# Shaping a nanobody against a Sinorhizobium BON domain

A glutamate at the end of a helix is the landmark of this site, meeting backbone and side chains from two loops of the starting nanobody. The target that carries it is a BON domain-containing protein from Sinorhizobium.

Target sequence: MILVTHDPSRQNCQGSDSASLIASVRCAIASEVPFDVTNLSYRVLGDSIVIEGNVVKRSDAELIHRIAEDIAGQGRVIMRVGGINH

Starting nanobody: EVQLVESGGGLVQAGGSLRLSCAASGRTSSIYAMGWFRQAPGKERTFVARIFWKAGITYYADSVKGRFTISRDNAKNTVYLQMNSLKPEDTAIYYCAARGYGYGYSPLDYWGQGTQVTVSS

Predicted structure:
């Protein structure tokens, strides 16, 4: 087990403005899901977050979407993911 | 399966404090967030606070910011809600909730049975 007690790339997991919102969503997704999400990108479009990239399964995209909505708000997440297998 | 058991509710005078606990058991490795909701008589259940399990990020309803603090103890699979400066409007059944995922990583929600908090004036 590798214990990471200090990780500057994850220290901005909390915020309410656009840059802090992206950091919180990215950090929560990267920390909490049990699959690789390093190919996802995040940007703000109006009052929404757009998440782009590839996932293996539809359920992976559903989990990402749920976590992002828990931070950004209901209806404020746009998923633009490809590579989904049935 | 995840089971959630709340404790710490009770009767308290306005201005007082209570600390709620919620212990998770079962398939707890699949939990990514835990939190609290509350339901006053005749009202819809409303969000109070949430903490992401690994990231440690916290969110609060506006009505409780500055008065309530959510925290976690990962070794005990337990979240806490420290409620300070309680008001009669905080009277409700408080439900622990967990957000997790199934074996196929589909999102799943879990709920406790609730614990009553009553704030007298």
């Amino acid at each position: 087990m590798i214990l990471v007690t200090h990780d500057p790339s994850r220290q901005n997991c909390q915020g309410s403005d656009s840059a802090s919102l992206i950091a919180s969503v990215r950090c929560a997704i990267a920390s909490e899901v049990p699959f690789d999400v390093t190919n996802l990108s995040y940007r703000v479009l109006g009052d929404s977050i757009v998440i782009e990239g590839n996932v293996v399964k539809r359920s992976d995209a559903e989990l990402i979407h749920r976590i992002a909505e828990d931070i950004a708000g209901q209806g404020r997440v746009i998923m633009r993911v490809g590579g989904i297998n049935h | 399966e995840v089971q959630l058991v709340e404790s710490g509710g009770g009767l308290v005078q306005a201005g007082g404090s209570l600390r709620l606990s919620c212990a998770a058991s079962g398939r707890t490795s699949s939990i990514y967030a835990m939190g609290w909701f509350r339901q006053a008589p005749g009202k819809e259940r409303t969000f109070v606070a949430r903490i992401f399990w690994k990231a440690g990020i916290t969110y609060y309803a506006d009505s409780v910011k500055g008065r309530f603090t959510i925290s976690r103890d990962n070794a005990k699979n337990t979240v806490y809600l420290q409620m300070n400066s309680l008001k009669p409007e905080d009277t409700a059944i408080y439900y622990c909730a967990a957000r997790g995922y199934g074996y196929g990583y589909s999102p799943l929600d879990y709920w406790g049975q609730g614990t009553q908090v009553t704030v007298s004036s």

The glutamate is target Glu32, and the binder's loops are CDR1, CDR2 and CDR3. Numbering runs sequentially along each chain, not by an antibody scheme. All structures and binding effects here are computed, not measured. Each variant is made from and compared with the running best, initially the starting nanobody.

## 1. Positions 55 and 105

Changing Ala55 to Gly in CDR2 and Tyr105 to Phe in CDR3 is predicted to impair binding severely. Ala55 had a backbone hydrogen bond to target Glu32, and Tyr105 lay against target Pro34 and Phe35. No reliable binding mode remains. Glycine may loosen the loop, but the two effects cannot be separated.

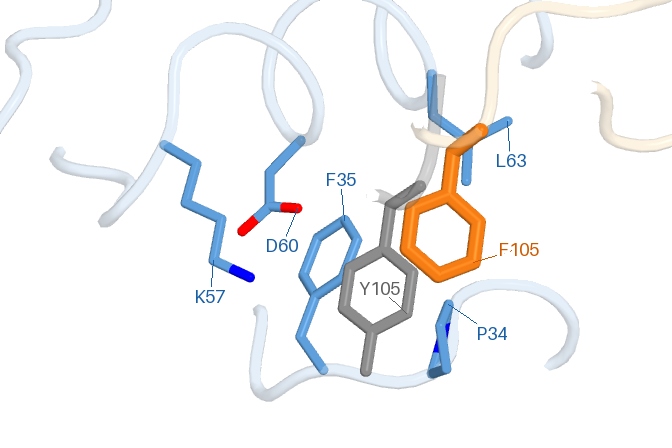
Tyr105 to Phe near target Pro34 and Phe35, with the old side chain gray, the new one orange and target residues blue. Throughout, dashed lines are the polar contacts of just the one model drawn; the text goes by what most predictions agree on, which may be fewer bonds.

## 2. Positions 32 and 109

With Tyr32 to Phe in CDR1 and Asp109 to Asn in CDR3, predicted affinity falls sharply. The tyrosine touched target Glu32, Leu63 and Ile67, while the aspartate formed a salt bridge with target Arg66. The variant lacks a hydroxyl and a charge, and either loss could explain its uncertain placement.

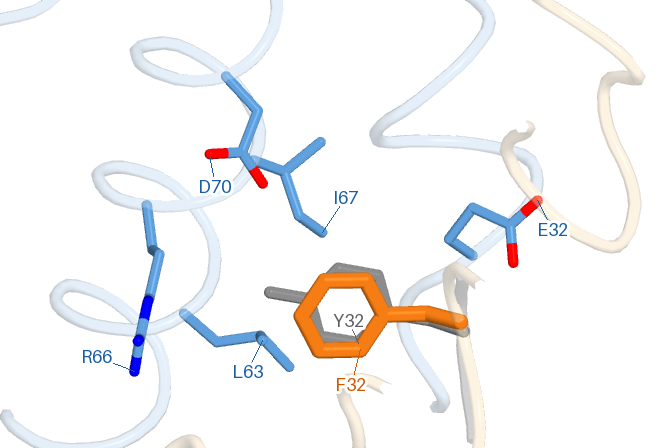
Tyr32 to Phe near target Glu32, Leu63 and Ile67.

## 3. Position 57

Ile57 to Gln in CDR2 is predicted to improve binding. Glutamine keeps isoleucine's contacts with target Cys13 and Ser24 and adds a hydrogen bond to the serine's backbone, probably the source of the gain. Gln57 joins the running best.

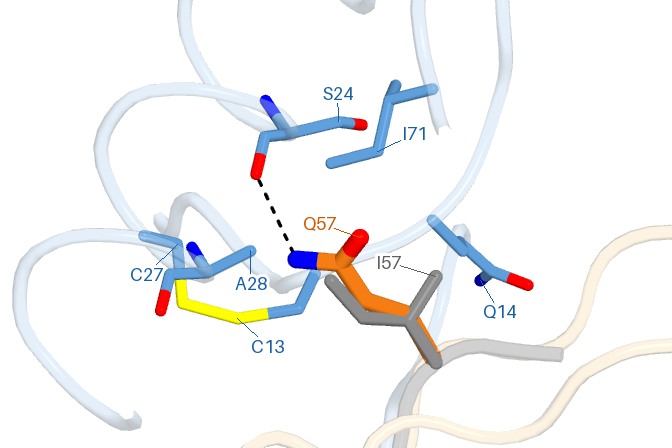
Ile57 to Gln near target Cys13 and Ser24.

## 4. Positions 29 and 55

Ser29 to Asp in CDR1 with Ala55 to Ser in CDR2 leaves predicted affinity about level. Neither residue at 29 makes lasting target contact. Ser55 keeps the backbone bond to target Glu32 and adds another hydrogen bond to it, but loses alanine's contact with target Cys13, perhaps an even trade. Neither change is kept.

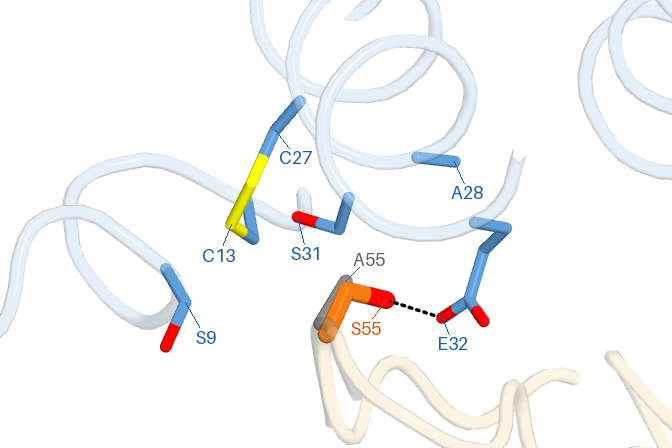
Ala55 to Ser near target Cys13 and Glu32.

## 5. Position 50

Arg50 to Asn in CDR2 scores below the running best. Arginine formed a salt bridge with target Asp70, which short, neutral asparagine cannot replace. The binder shifts: Asn50 meets target Val4, binder Phe37 and Arg99 meet target Ile2, and binder Gln57 leaves target Cys13. The charge pair likely helps position the nanobody, and Arg50 stays.

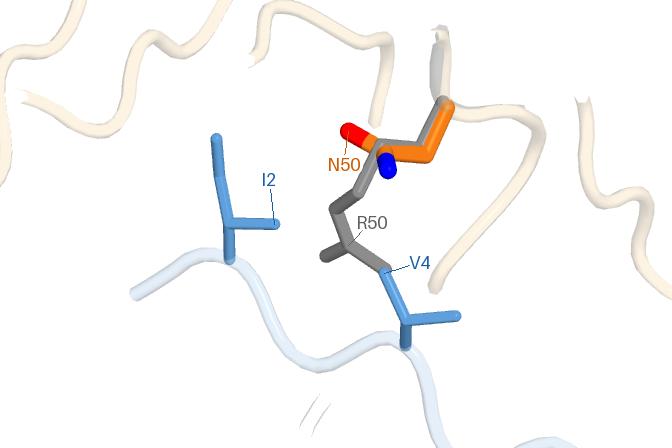
Arg50 to Asn near target Ile2 and Val4, with the old binder laid onto the new pose.

## 6. Positions 50 and 54

Arg50 to Val and Lys54 to Tyr, both in CDR2, are together computed to be strongly unfavorable. Valine cannot form the salt bridge to target Asp70. Lys54 lay along target Ser31 and Glu32, bonding to the latter through its backbone. Removing both positive charges near acidic residues may explain why no dependable complex emerges.

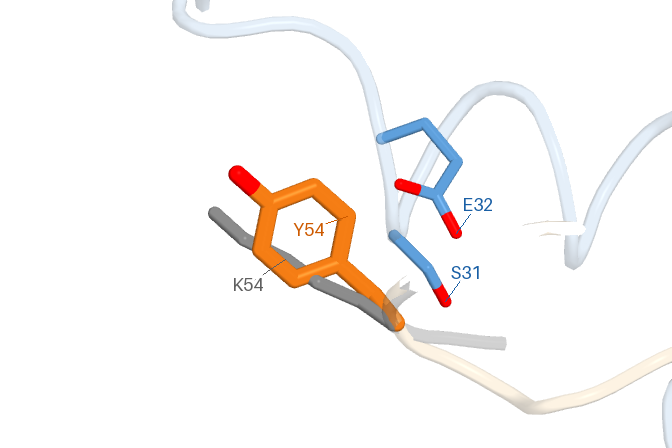
Lys54 to Tyr near target Ser31 and Glu32, with the variant laid onto the earlier pose.

## 7. Position 106

Ser106 to His in CDR3 scores about even with the running best. Serine only grazed target Ser59 and Glu62. The larger histidine rests against that target serine without apparent benefit and is not retained.

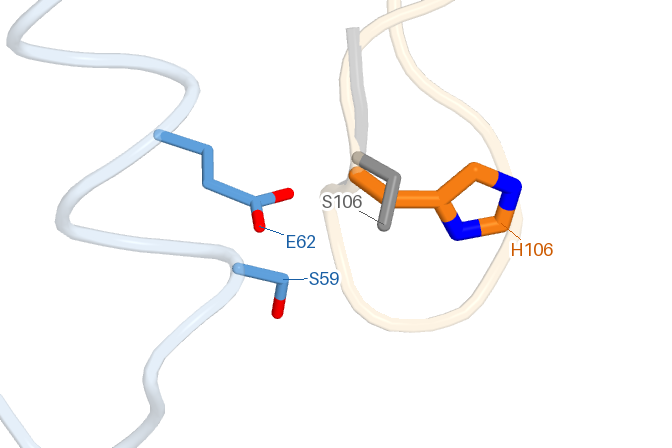
Ser106 to His near target Ser59 and Glu62.

## 8. Positions 53 and 105

Predicted affinity rises with Trp53 to Ile in CDR2 and Tyr105 to Phe in CDR3. Position 53 still bonds to target Glu32 through its backbone, which needs no indole ring. Phe105 still covers target Pro34 and Phe35, a nonpolar patch suited to a plain ring. The unchanged contacts do not explain the gain, and both changes are carried forward. Phe105 being acceptable here casts suspicion on Gly55 in variant 1.

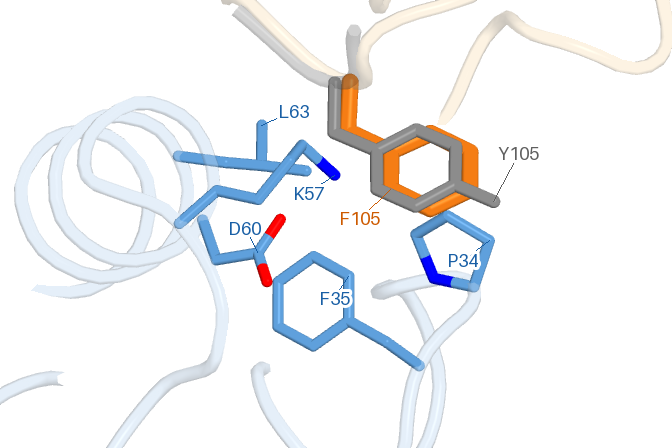
Tyr105 to Phe near target Pro34 and Phe35.

## 9. Positions 55 and 105

Ala55 to Leu in CDR2 with Phe105 to Tyr in CDR3 scores far below the running best. Leucine reaches beyond target Cys13 to Cys27 and Ser31 but loses the backbone bond to target Glu32, and binder Gln57 loses its packing on target Ser24. Tyr105 keeps its usual partners and was tolerated earlier, so crowding at 55 is the likelier cause.

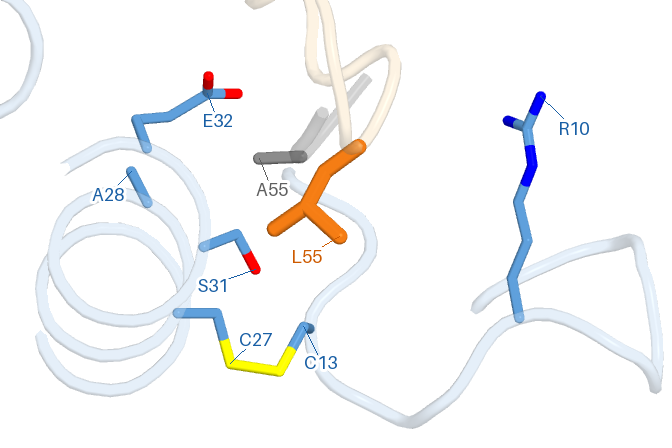
Ala55 to Leu near target Cys13, Cys27, Ser31 and Glu32.

## 10. Position 104

Gly104 to Ile in CDR3 is predicted to impair binding greatly. Glycine's backbone bonded to target Lys57 and Ser59, and isoleucine keeps only the serine bond. The binder shifts, and its Arg50 gains a hydrogen bond to the backbone of target Asp70. A branched, hydrophobic side chain may fit poorly in this polar spot, and Gly104 remains.

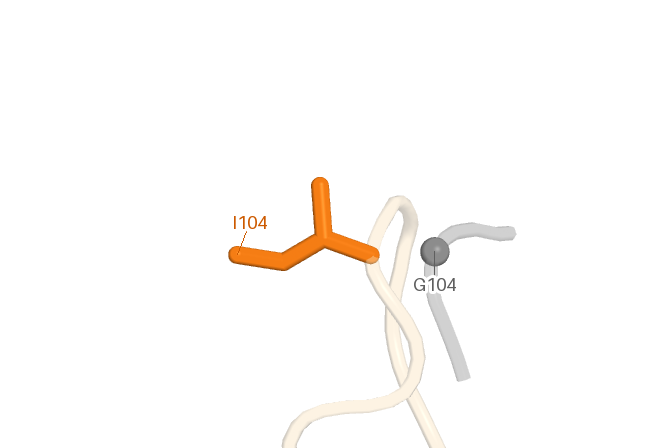
Gly104 to Ile, with no target residue close enough to draw.

## 11. Positions 32 and 99

Tyr32 to Asp in CDR1 plus Arg99 to Tyr in CDR3 makes predicted affinity fall steeply. Aspartate replaces a ring that covered target Leu63 and Ile67, bringing negative charge near target Glu32. Tyr99 removes a possible repulsion with target Arg66 but also the salt bridge to target Asp70. Either change could explain why the complex cannot be modelled convincingly.

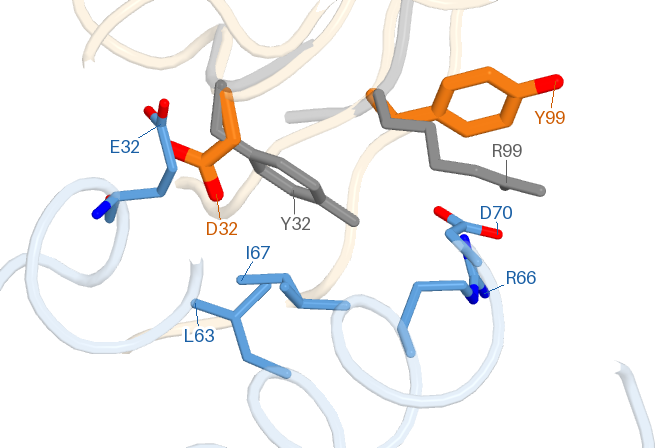
Arg99 to Tyr and Tyr32 to Asp near target Glu32, Arg66 and Asp70, with the variant laid onto the earlier pose.

## 12. Positions 100 and 104

Gly100 to Ser and Gly104 to Asp, both in CDR3, are together computed to be favorable. Gly100 brushed target Leu63, while Ser100 has no consistent partner. Asp104 keeps the backbone bond to target Ser59 but not to target Lys57, and binder Arg99 loses its packing on target Asp70 while keeping the salt bridge.

These contacts do not account for the gain, though replacing two glycines may stiffen the loop. Isoleucine lost the same bond at 104, so that loss alone seems not to explain variant 10. Both changes enter the running best.

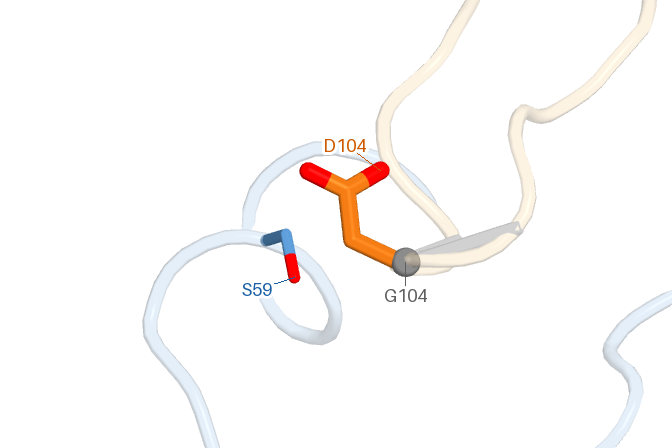
Gly104 to Asp near target Ser59.

## 13. Positions 105 and 107

Combining Phe105 to Met and Pro107 to Tyr in CDR3 is predicted to impair binding heavily. Phe105 covered target Pro34 and Phe35, and Pro107 nestled against target Glu62, Leu63 and Arg66. No trustworthy arrangement is found, perhaps because a flat ring and a backbone restraint disappear together.

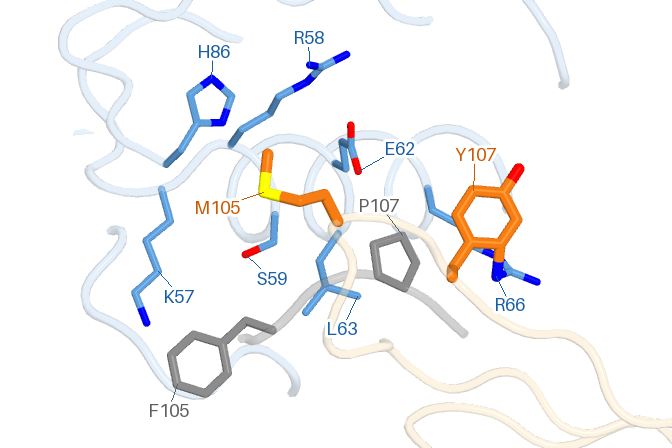
Pro107 to Tyr and Phe105 to Met near target Glu62, Leu63 and Arg66.

## 14. Positions 106 and 107

Predicted affinity falls a long way with Ser106 to Gln and Pro107 to Gln in CDR3. Gln106 skims target Arg66 in place of Ser59 and Glu62, and Gln107 keeps only that arginine among proline's partners. Despite some new packing elsewhere, binder Arg50 loses its salt bridge, Gln57 its packing on target Ser24, and Asp104 its backbone bond. Since 106 tolerated histidine, the missing proline is the likelier cause.

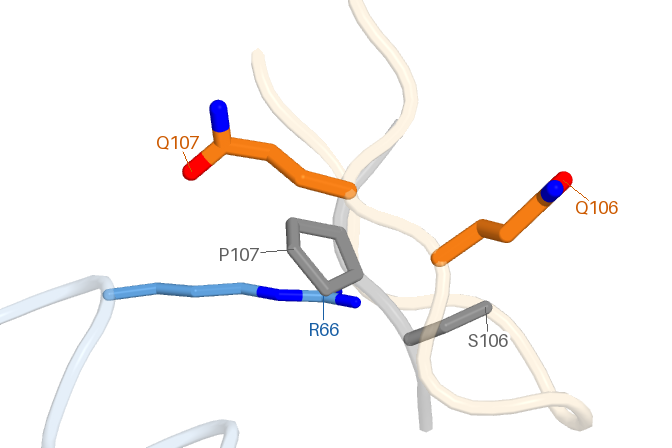
Pro107 to Gln and Ser106 to Gln near target Arg66, with the old binder laid onto the new pose.

## 15. Positions 59 and 105

Tyr59 to His in CDR2 with Phe105 to Leu in CDR3 scores below the running best. Position 59 still touches target Ile71, and 105 still touches target Pro34 and Phe35. The smaller side chains may cover these nonpolar surfaces less well, though the contacts show no difference.

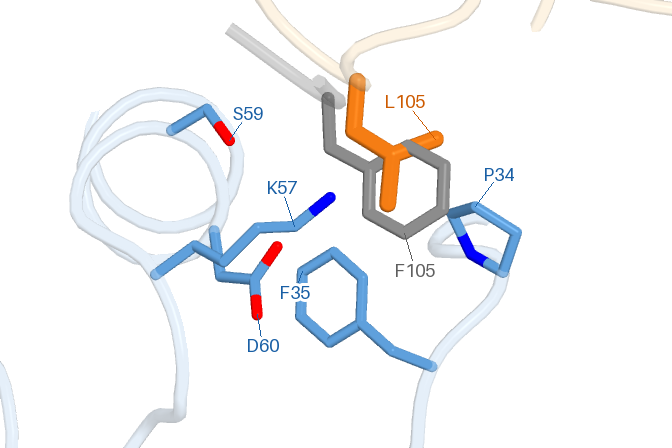
Phe105 to Leu near target Pro34 and Phe35.

## 16. Position 101

Tyr101 to Trp in CDR3 makes little difference to predicted binding. Both rings lie against target Pro34 and Leu63, suggesting that tyrosine already covers this patch adequately. Tyr101 stays.

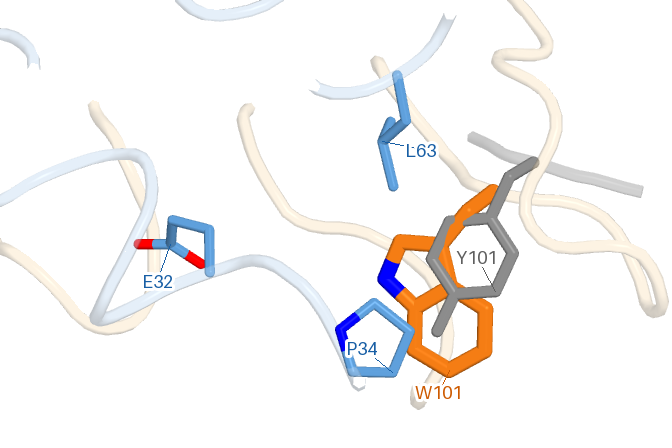
Tyr101 to Trp near target Pro34 and Leu63.

## 17. Positions 52 and 53

Phe52 to Ile and Ile53 to Val in CDR2 are together computed to be highly unfavorable. Phe52 spanned target Glu32, Ile67 and Ile71, whereas Ile53 offered a backbone bond to that glutamate. The variant has no well-defined placement. Valine could in principle make the same bond, so the lost ring is the stronger suspect.

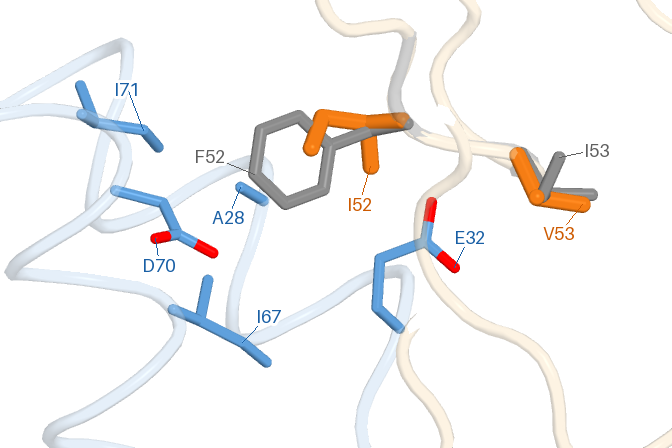
Phe52 to Ile and Ile53 to Val near target Glu32, Ile67 and Ile71, with the variant laid onto the earlier pose.

## What this target wants

The overall best is variant 12, which carries Ile53, Gln57, Ser100, Asp104 and Phe105. It scores far above the start, with a confidently predicted interface.

Final nanobody: EVQLVESGGGLVQAGGSLRLSCAASGRTSSIYAMGWFRQAPGKERTFVARIFIKAGQTYYADSVKGRFTISRDNAKNTVYLQMNSLKPEDTAIYYCAARSYGYDFSPLDYWGQGTQVTVSS

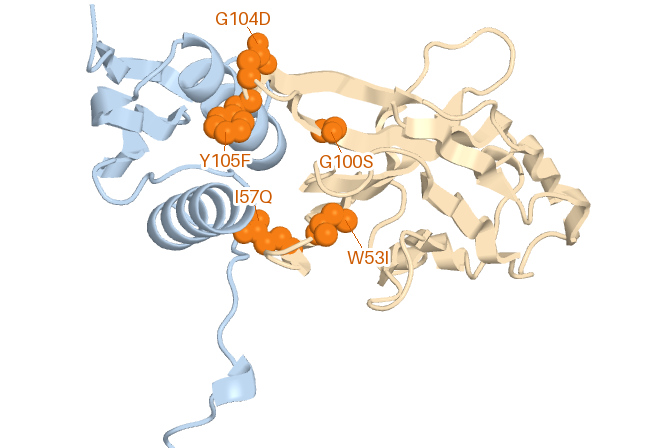
The final complex, with the target pale blue, the binder pale orange and side chains that differ from the start as orange spheres.

The predictions favor a CDR2 whose backbone at 53 to 55 bonds to target Glu32, with alanine or serine at 55 and glutamine at 57 reaching target Ser24. They favor binder Arg50 and Arg99 facing target Asp70, and binder Asp109 facing target Arg66, although only Arg50 is tested alone.

Aromatic rings at binder 32, 52, 59, 101 and 105 cover the nonpolar surface of target Pro34, Phe35, Leu63, Ile67 and Ile71. In CDR3, Pro107 and the pairing of Ser100 with Asp104 are also favored.

The predictions argue against isoleucine at 104 and against losing Arg50. With less certainty, because these changes come in pairs, they also discourage glycine or leucine at 55, replacing Pro107, and giving up the contacting rings.